# Shaping a minibinder against a phage-related protein

The target was a phage-related protein from the Microgenomates group.

Target sequence: MYKIVYYTSPSGKSPIKEFINRSEARLRRKIVRQIDYLEEFGLTVQNRYLRKLSGTPLWESRILGGDNTRIISVAVIEKTVVVLHIFKKKSNKTPPGDIKISLQRYKGLTKYT

Starting minibinder: MTPEELEQLLEAARDLRQAKHLMMMYMDAASDPDEDISDEEYASDMSEALRNFRRAERRFLRRLRA

The predicted pose of the binder on its target:
């Protein structure tokens, strides 16, 4: 079992919780199901819907359906997975801006260094 | 039951839970009115997830009876 932690900004806000709370019930259920998967299995097995982003420590989860939603996460110490970013994509490639946001949040994780 | 048999049973149970999670992911998407479930790649992936779940279930039941 893995501990799931949502990224929290220095101001104490969690953009992850905000995204989940704004999501319609169907999308919210799919996001929670994927987070439950990460809690049980972690970031250990790549498949069509969970892959490591080349050249980074980041992993991307694809939420199936018409929502085009992606979850960016990272494995850290003490069997912990941090959910760094959730976004909707407009293309078939992860936008560079969302990768940059996720890397900035990862680098800000002083608690897990 | 031997320690080895217990370990194999627990591994089969873990594999079954993982296969169930992946199958449920496809079932949630199939209930989405905006999802194009006629996509050949999606249908192939869904069929594979279902087969993997059934295989994991048979493996688990076999270990349970040993």
């Amino acid at each position: 079992m893995y501990k799931i932690v949502y990224y929290t900004s220095p101001s104490g806000k969690s953009p992850i919780k905000e995204f989940i709370n704004r999501s319609e019930a169907r999308l919210r259920r799919k996001i929670v199901r994927q987070i439950d998967y990460l809690e049980e299995f972690g970031l250990t097995v790549q498949n069509r819907y969970l892959r490591k982003l080349s050249g980074t420590p980041l992993w991307e989860s694809r939420i199936l359906g018409g929502d085009n939603t992606r979850i960016i996460s990272v494995a850290v110490i003490e069997k912990t997975v941090v959910v760094l970013h959730i976004f909707k994509k407009k293309s078939n490639k992860t936008p560079p801006g969302d990768i940059k946001i996720s890397l900035q949040r990862y680098k800000g994780l002083t608690k897990y260094t | 039951m031997t320690p080895e048999e217990l370990e194999q049973l627990l591994e089969a149970a873990r594999d079954l839970r993982q296969a169930k999670h992946l199958m449920m992911m496809y079932m949630d998407a199939a209930s989405d009115p905006d999802e194009d479930i006629s996509d050949e790649e999606y249908a192939s992936d869904m069929s594979e997830a279902l087969r993997n779940f059934r295989r994991a279930e048979r493996r688990f039941l076999r270990r349970l009876r040993a």

All structures here were predicted, and every statement about binding was computed from them rather than measured.

## The first helix and the target's aromatic patch

Round 1 tried Q18H+M25I, and predicted affinity stayed about the same. Both mutations lay in the binder's first helix. Neither the starting design nor the variant could be placed reliably on the target, so there were no contacts to compare. The starting design remained the template, the sequence on which further mutations were made.

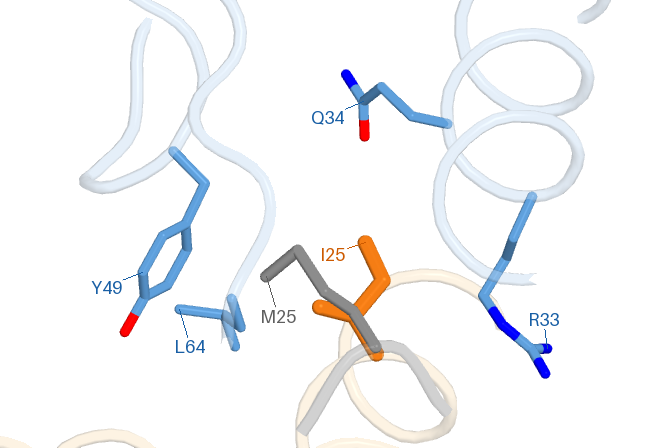
M25I near target R33, Q34, Y49 and L64, with the old side chain in gray, the new one in orange and target residues in blue. Throughout, dashed lines are the polar contacts of just the one model drawn; the description keeps to bonds found in a majority of the models.

In round 2, Q18H+H21S also left predicted binding essentially unchanged. Adding a histidine at one turn of the helix and removing one from the next still gave no well-defined binding mode, and the template was kept.

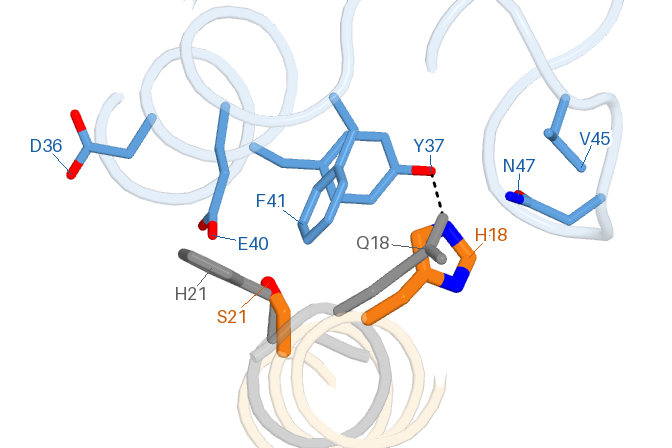
Q18H+H21S beside target D36, Y37, E40 and F41.

Round 3, Q18H+Y42F, was predicted to bind better and became the template. The binder now had a defined position, with its H18 hydrogen-bonding to target Y37 and resting against target Y37 and F41. Histidine suits such a patch because it offers both a flat ring and polar nitrogens. Yet Q18H had not sufficed in its earlier pairings, and F42, in the binder's second helix, made no lasting contact, so the gain belonged to the pair.

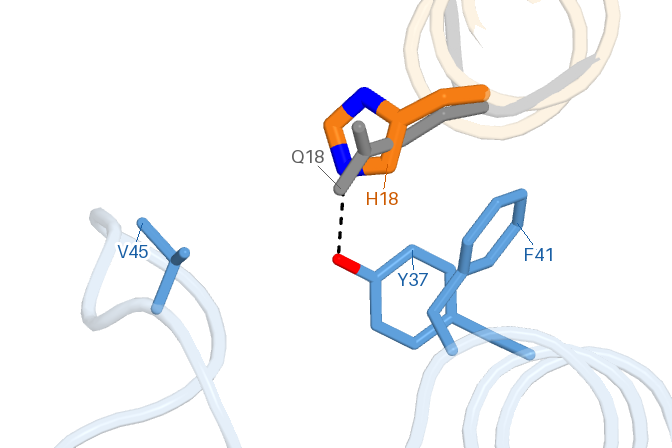
Q18H with target Y37, F41 and V45.

## The two helices and their charged partners

Predicted affinity decreased with Y26L+D45E in round 4. In the template, binder Y26 hydrogen-bonded to target Y49 and lay against target Y49 and L64, while binder D45 formed a salt bridge with target R48. The variant had no reliable placement and was dropped. Leucine lacks the hydroxyl and glutamate holds its charge farther out, but their effects could not be separated.

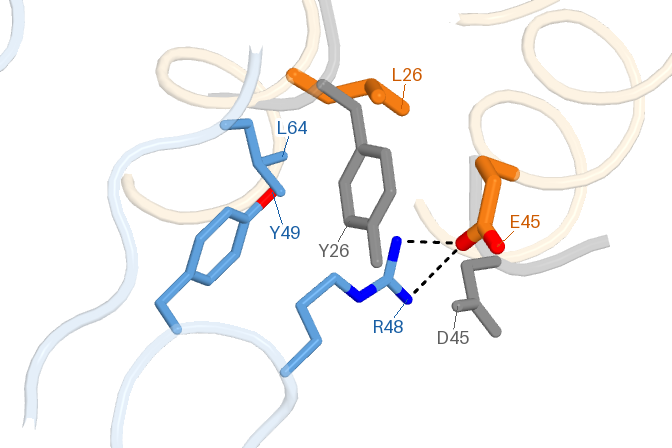
Y26L+D45E near target R48, Y49 and L64.

Round 5 introduced R17Y+D28S, a predicted loss that left the template in place. On the first helix, binder R17 had paired with target E40, and binder D28 with target R33. Both replacements were neutral, and the binding mode became uncertain, suggesting that at least one of these salt bridges helped to position the helix.

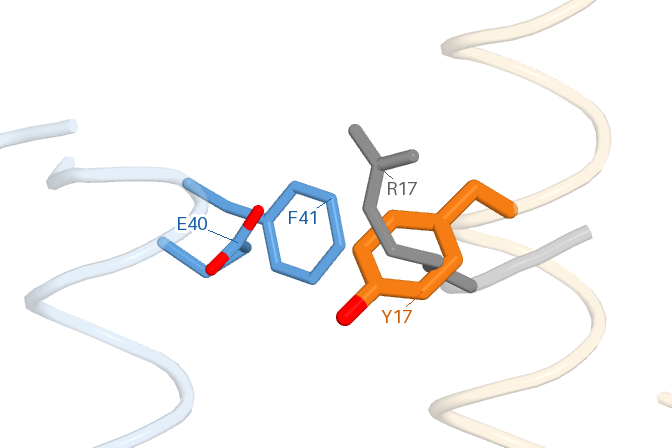
R17Y beside target E40 and F41.

With I37M+D45R in round 6, predicted affinity was higher, and both mutations were carried forward. In the binder's loop, M37 grazed target Y49 and L64, where I37 had made no stable contact. Binder R45 still lay against target R48, but like charges replaced a salt bridge, and binder E41 also lost its bridge to that arginine.

The gain may instead have come from a rearranged loop. Binder P33 acquired a backbone hydrogen bond with target G66 and binder D34 a salt bridge with target R62, although binder E35 lost its hydrogen bond to target G65.

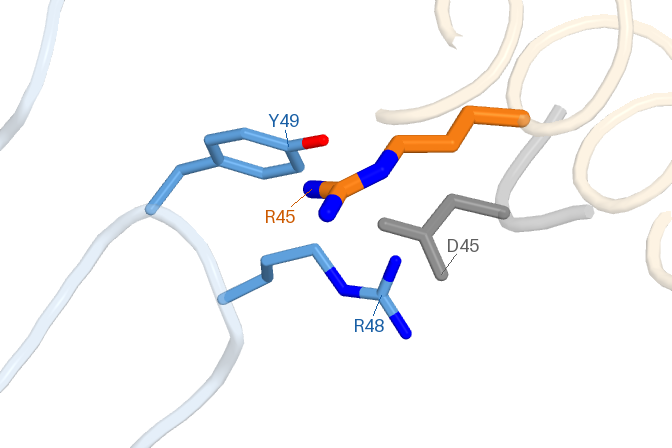
D45R with target R48 and Y49.

Round 7 tested H21S+D36E, which was predicted to bind far worse and was discarded. Binder H21 had rested against target R33 and Y37, whereas the binder's loop residue D36 only brushed target R62. The variant lost its defined position. Serine was plausibly too small to replace the ring, though it was not tested alone.

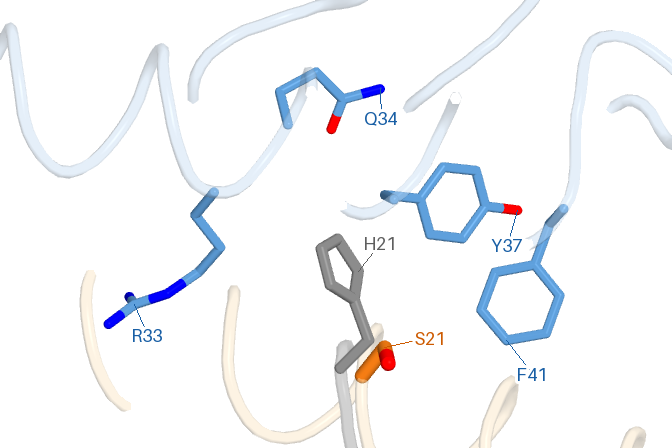
H21S near target R33, Q34, Y37 and F41.

## The loop and the end of the first helix

D28F+D32P, in round 8, brought a large predicted loss and was not kept. Binder D28 had formed a salt bridge with target R33, while binder D32 paired with target K30 and hydrogen-bonded to the backbone of target G66. The mutations removed two acids facing a basic surface, and proline also restricts the backbone and lacks an amide hydrogen. Any of these changes could explain why no dependable complex emerged.

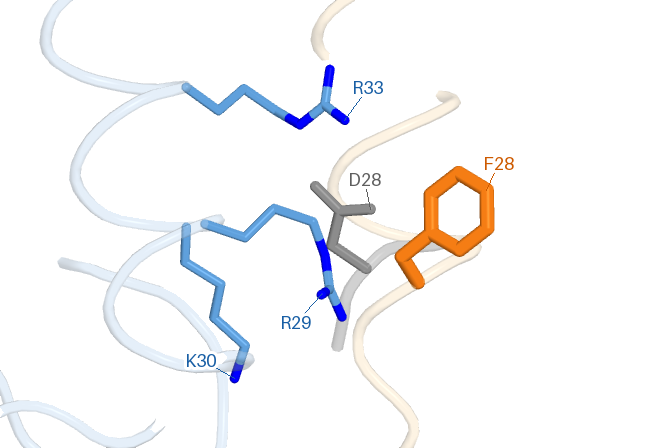
D28F laid onto the template's pose, with target R29, K30 and R33.

In round 9, E35P+D36E was predicted to boost binding and gave the next template. Where binder D36 had hardly reached target R62, E36 formed salt bridges with target R62 and R70. Binder P35 lightly touched target G65, G66 and N68, replacing a glutamate with no persistent partner. The longer acid probably improved reach, and proline may have steadied the loop. Seeing D36E in an improved design also cast more suspicion on H21S in round 7.

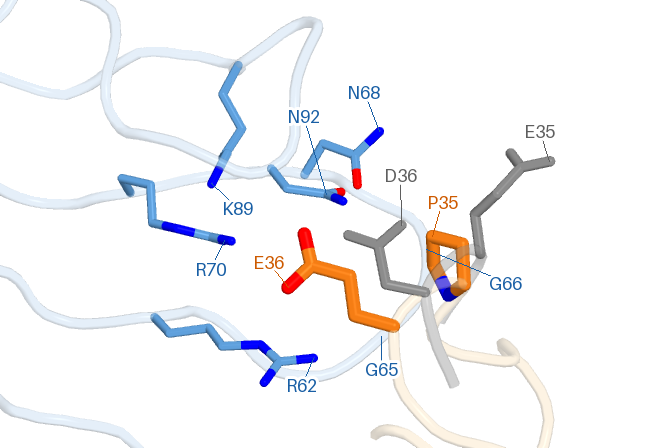
E35P+D36E among target R62, G65, G66, N68 and R70.

Predicted affinity was far lower for D32V+P33L in round 10, and the template stood. Binder D32 had supplied a salt bridge to target K30, and both D32 and P33 hydrogen-bonded with the backbone of target G66. The variant could not be placed with confidence. Valine's side chain can make neither a salt bridge nor a hydrogen bond, and removing the proline may have altered the turn that presented the binder's backbone.

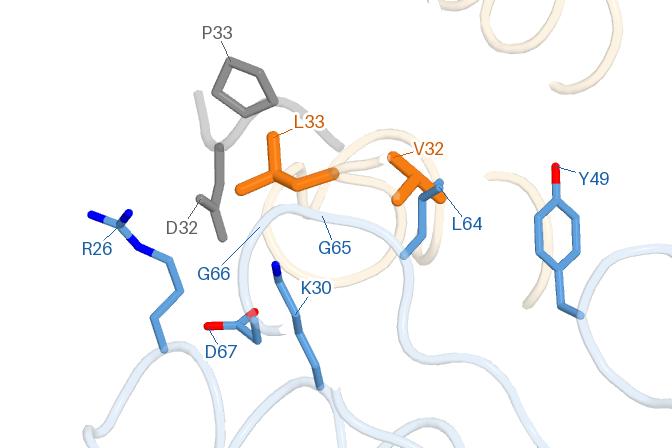
D32V+P33L overlaid on the template's pose, near target K30, G65, G66 and D67.

Round 11 combined M25I+Y26L for a large predicted gain, and both entered the template. Binder I25 kept methionine's contacts with target Y49 and L64 and added target R33. Binder L26 stayed against target L64 but gave up tyrosine's contacts with target Y49, including the hydrogen bond. Along the helix, binder H18 reached target Q46, and binder H21 traded target R33 for target D36 and F41.

Compact aliphatic side chains may have let the helix seat more snugly. Each mutation had appeared before without benefit, in rounds 1 and 4, so their value seemed to depend on each other or on the surrounding sequence.

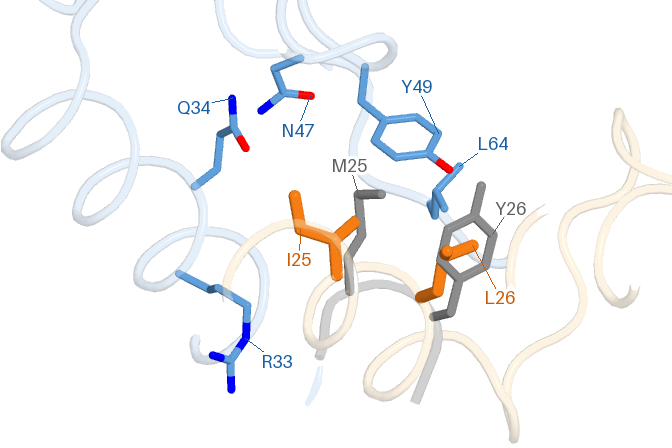
M25I+Y26L with target R33, Y49 and L64.

## Around the rim of the interface

In round 12, R14A+E36R was predicted to diminish binding sharply and was set aside. Binder R14 had lain against target F41, and binder E36 had paired with target R70. Alanine removed most of the first side chain, while arginine brought positive charge toward a basic patch. Either could have cost the variant its defined binding mode.

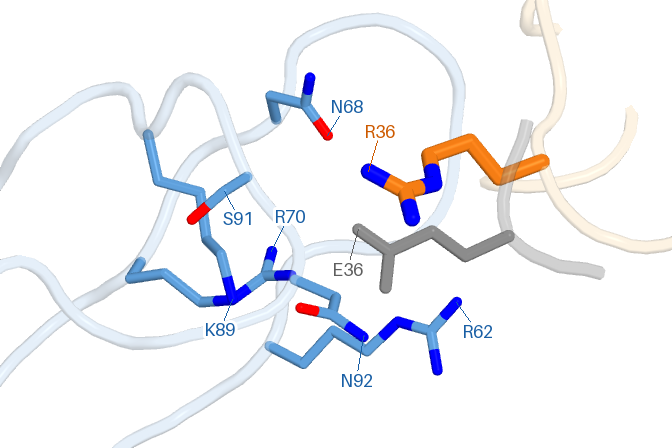
E36R laid onto the template's pose, with target R62, N68, R70 and K89.

Round 13, S31G+R63E, gave much lower predicted affinity, so the template was retained. Binder S31 had only skimmed target R26, glycine made no stable contact, and position 63 in the second helix engaged nothing on the target before or after. These contacts, and the small shifts elsewhere, did not explain so large a loss. Glycine might have loosened the junction between helix and loop.

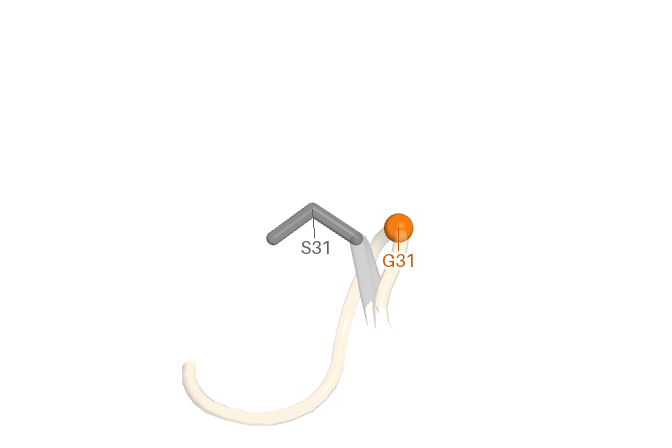
S31G, with no target residue close enough to be drawn.

A large predicted loss followed L22V+D34L in round 14, and neither mutation was kept. Binder L22 had touched target N47, while binder D34 paired with target R62 and hydrogen-bonded to the backbone of target G65. The variant had no trustworthy placement. Leucine cannot reproduce aspartate's polar chemistry, and valine is shorter and less suited to a helix than leucine, so both may have contributed.

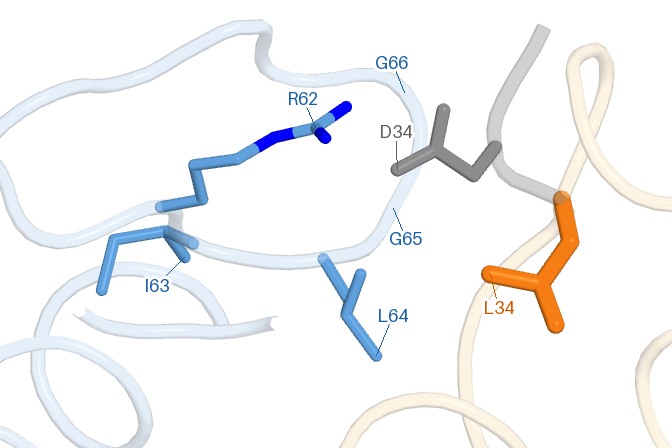
D34L beside target R62, L64, G65 and G66.

E11Q+M27L made little difference to predicted affinity in round 15 and was not adopted. Neither of these first-helix positions held a lasting contact with the target before or after mutation, which probably explains their tolerance.

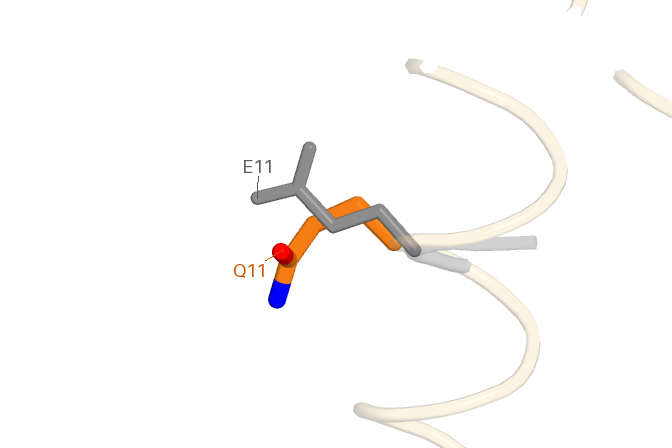
E11Q, with no target residue within drawing range.

Round 16 tried D32I+D34E, and predicted affinity decreased steeply, leaving the template as it was. The two binder aspartates had linked the loop to target K30 and R62 and to the backbone of target G65 and G66. Without them, the binder's position was uncertain. Glutamate preserved the charge at position 34, so the cause could have been its extra length, the missing acid at position 32, or both.

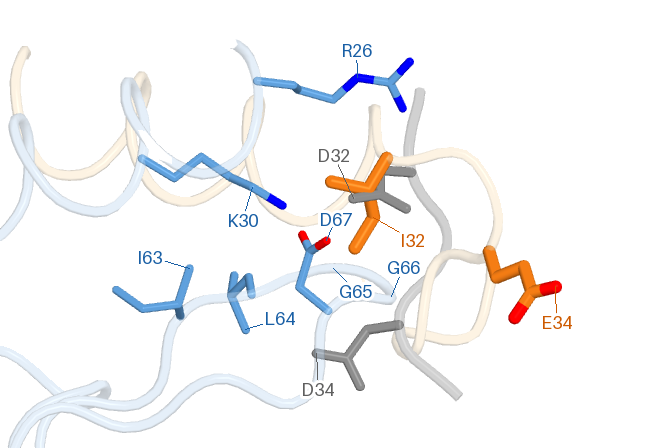
D32I+D34E overlaid on the template's pose, near target K30, L64, G65 and G66.

## The outer and inner helix faces

In round 17, L10E+R63E was predicted to bind about as well as the template, which was kept. Neither position engaged the target with either side chain. Because R63E was tolerated here, S31G became the likelier cause of the loss in round 13.

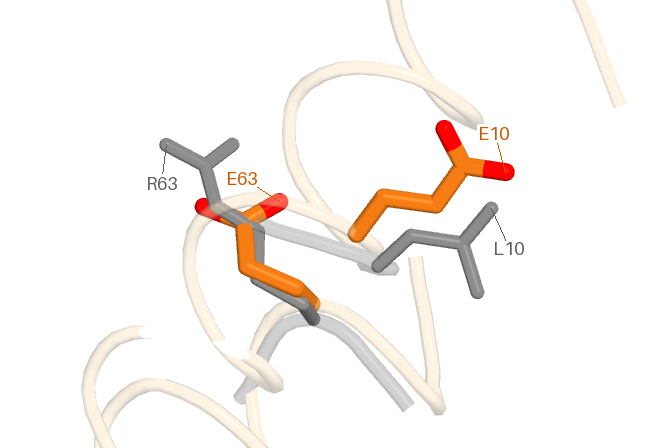
L10E+R63E, with no target residue near enough to show.

Round 18 introduced H21F+L22T, which was predicted to bind far worse and was rejected. Binder F21 kept histidine's contacts with target D36, Y37 and F41 and added target R33. Binder T22, however, lost leucine's contact with target N47 and only grazed target Y49. Binder H18, L26 and D28 also lost their packing against target Q46, L64 and K30, respectively. The larger ring, the smaller polar threonine or both may have shifted the helix.

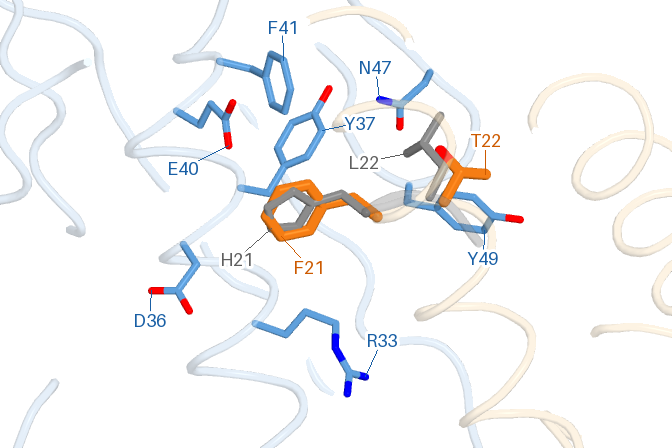
H21F+L22T among target R33, D36, Y37, F41, N47 and Y49.

## The whole interface

The best design was the template from round 11. It carried Q18H+M25I+Y26L+E35P+D36E+I37M+Y42F+D45R and was predicted to bind far better than the start, with a confidently modelled interface.

Final minibinder: MTPEELEQLLEAARDLRHAKHLMMILMDAASDPDPEMSDEEFASRMSEALRNFRRAERRFLRRLRA

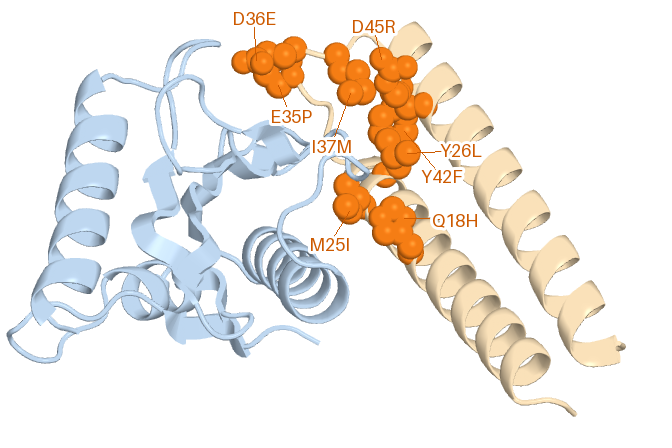
The final complex, with the target in pale blue, the binder in pale orange and side chains that differ from the start as orange spheres.

The predictions favored a first helix that matched two target patches. Histidines at binder positions 18 and 21 met target Y37 and F41, supported by binder R14 and by a salt bridge from binder R17 to target E40. Compact hydrophobic residues, binder I25, L26 and A29, covered the patch around target L64, with binder L22 alongside on target N47.

They also favored acids facing the target's basic residues: binder D28 for target R29 and R33, D32 for target K30, D34 for target R62, E36 for target R70 and E48 for target R48. The preferred loop also hydrogen-bonded to the backbone of target G65 and G66. Binder M37, F42 and R45 arrived with predicted gains, but their own contacts did not explain them.

Since mutations came in pairs, the warnings are inferences. The predictions argued against nonpolar residues at binder positions 28, 32 and 34, a positive charge at 36, glycine at 31, and replacing R17, H21 or L22.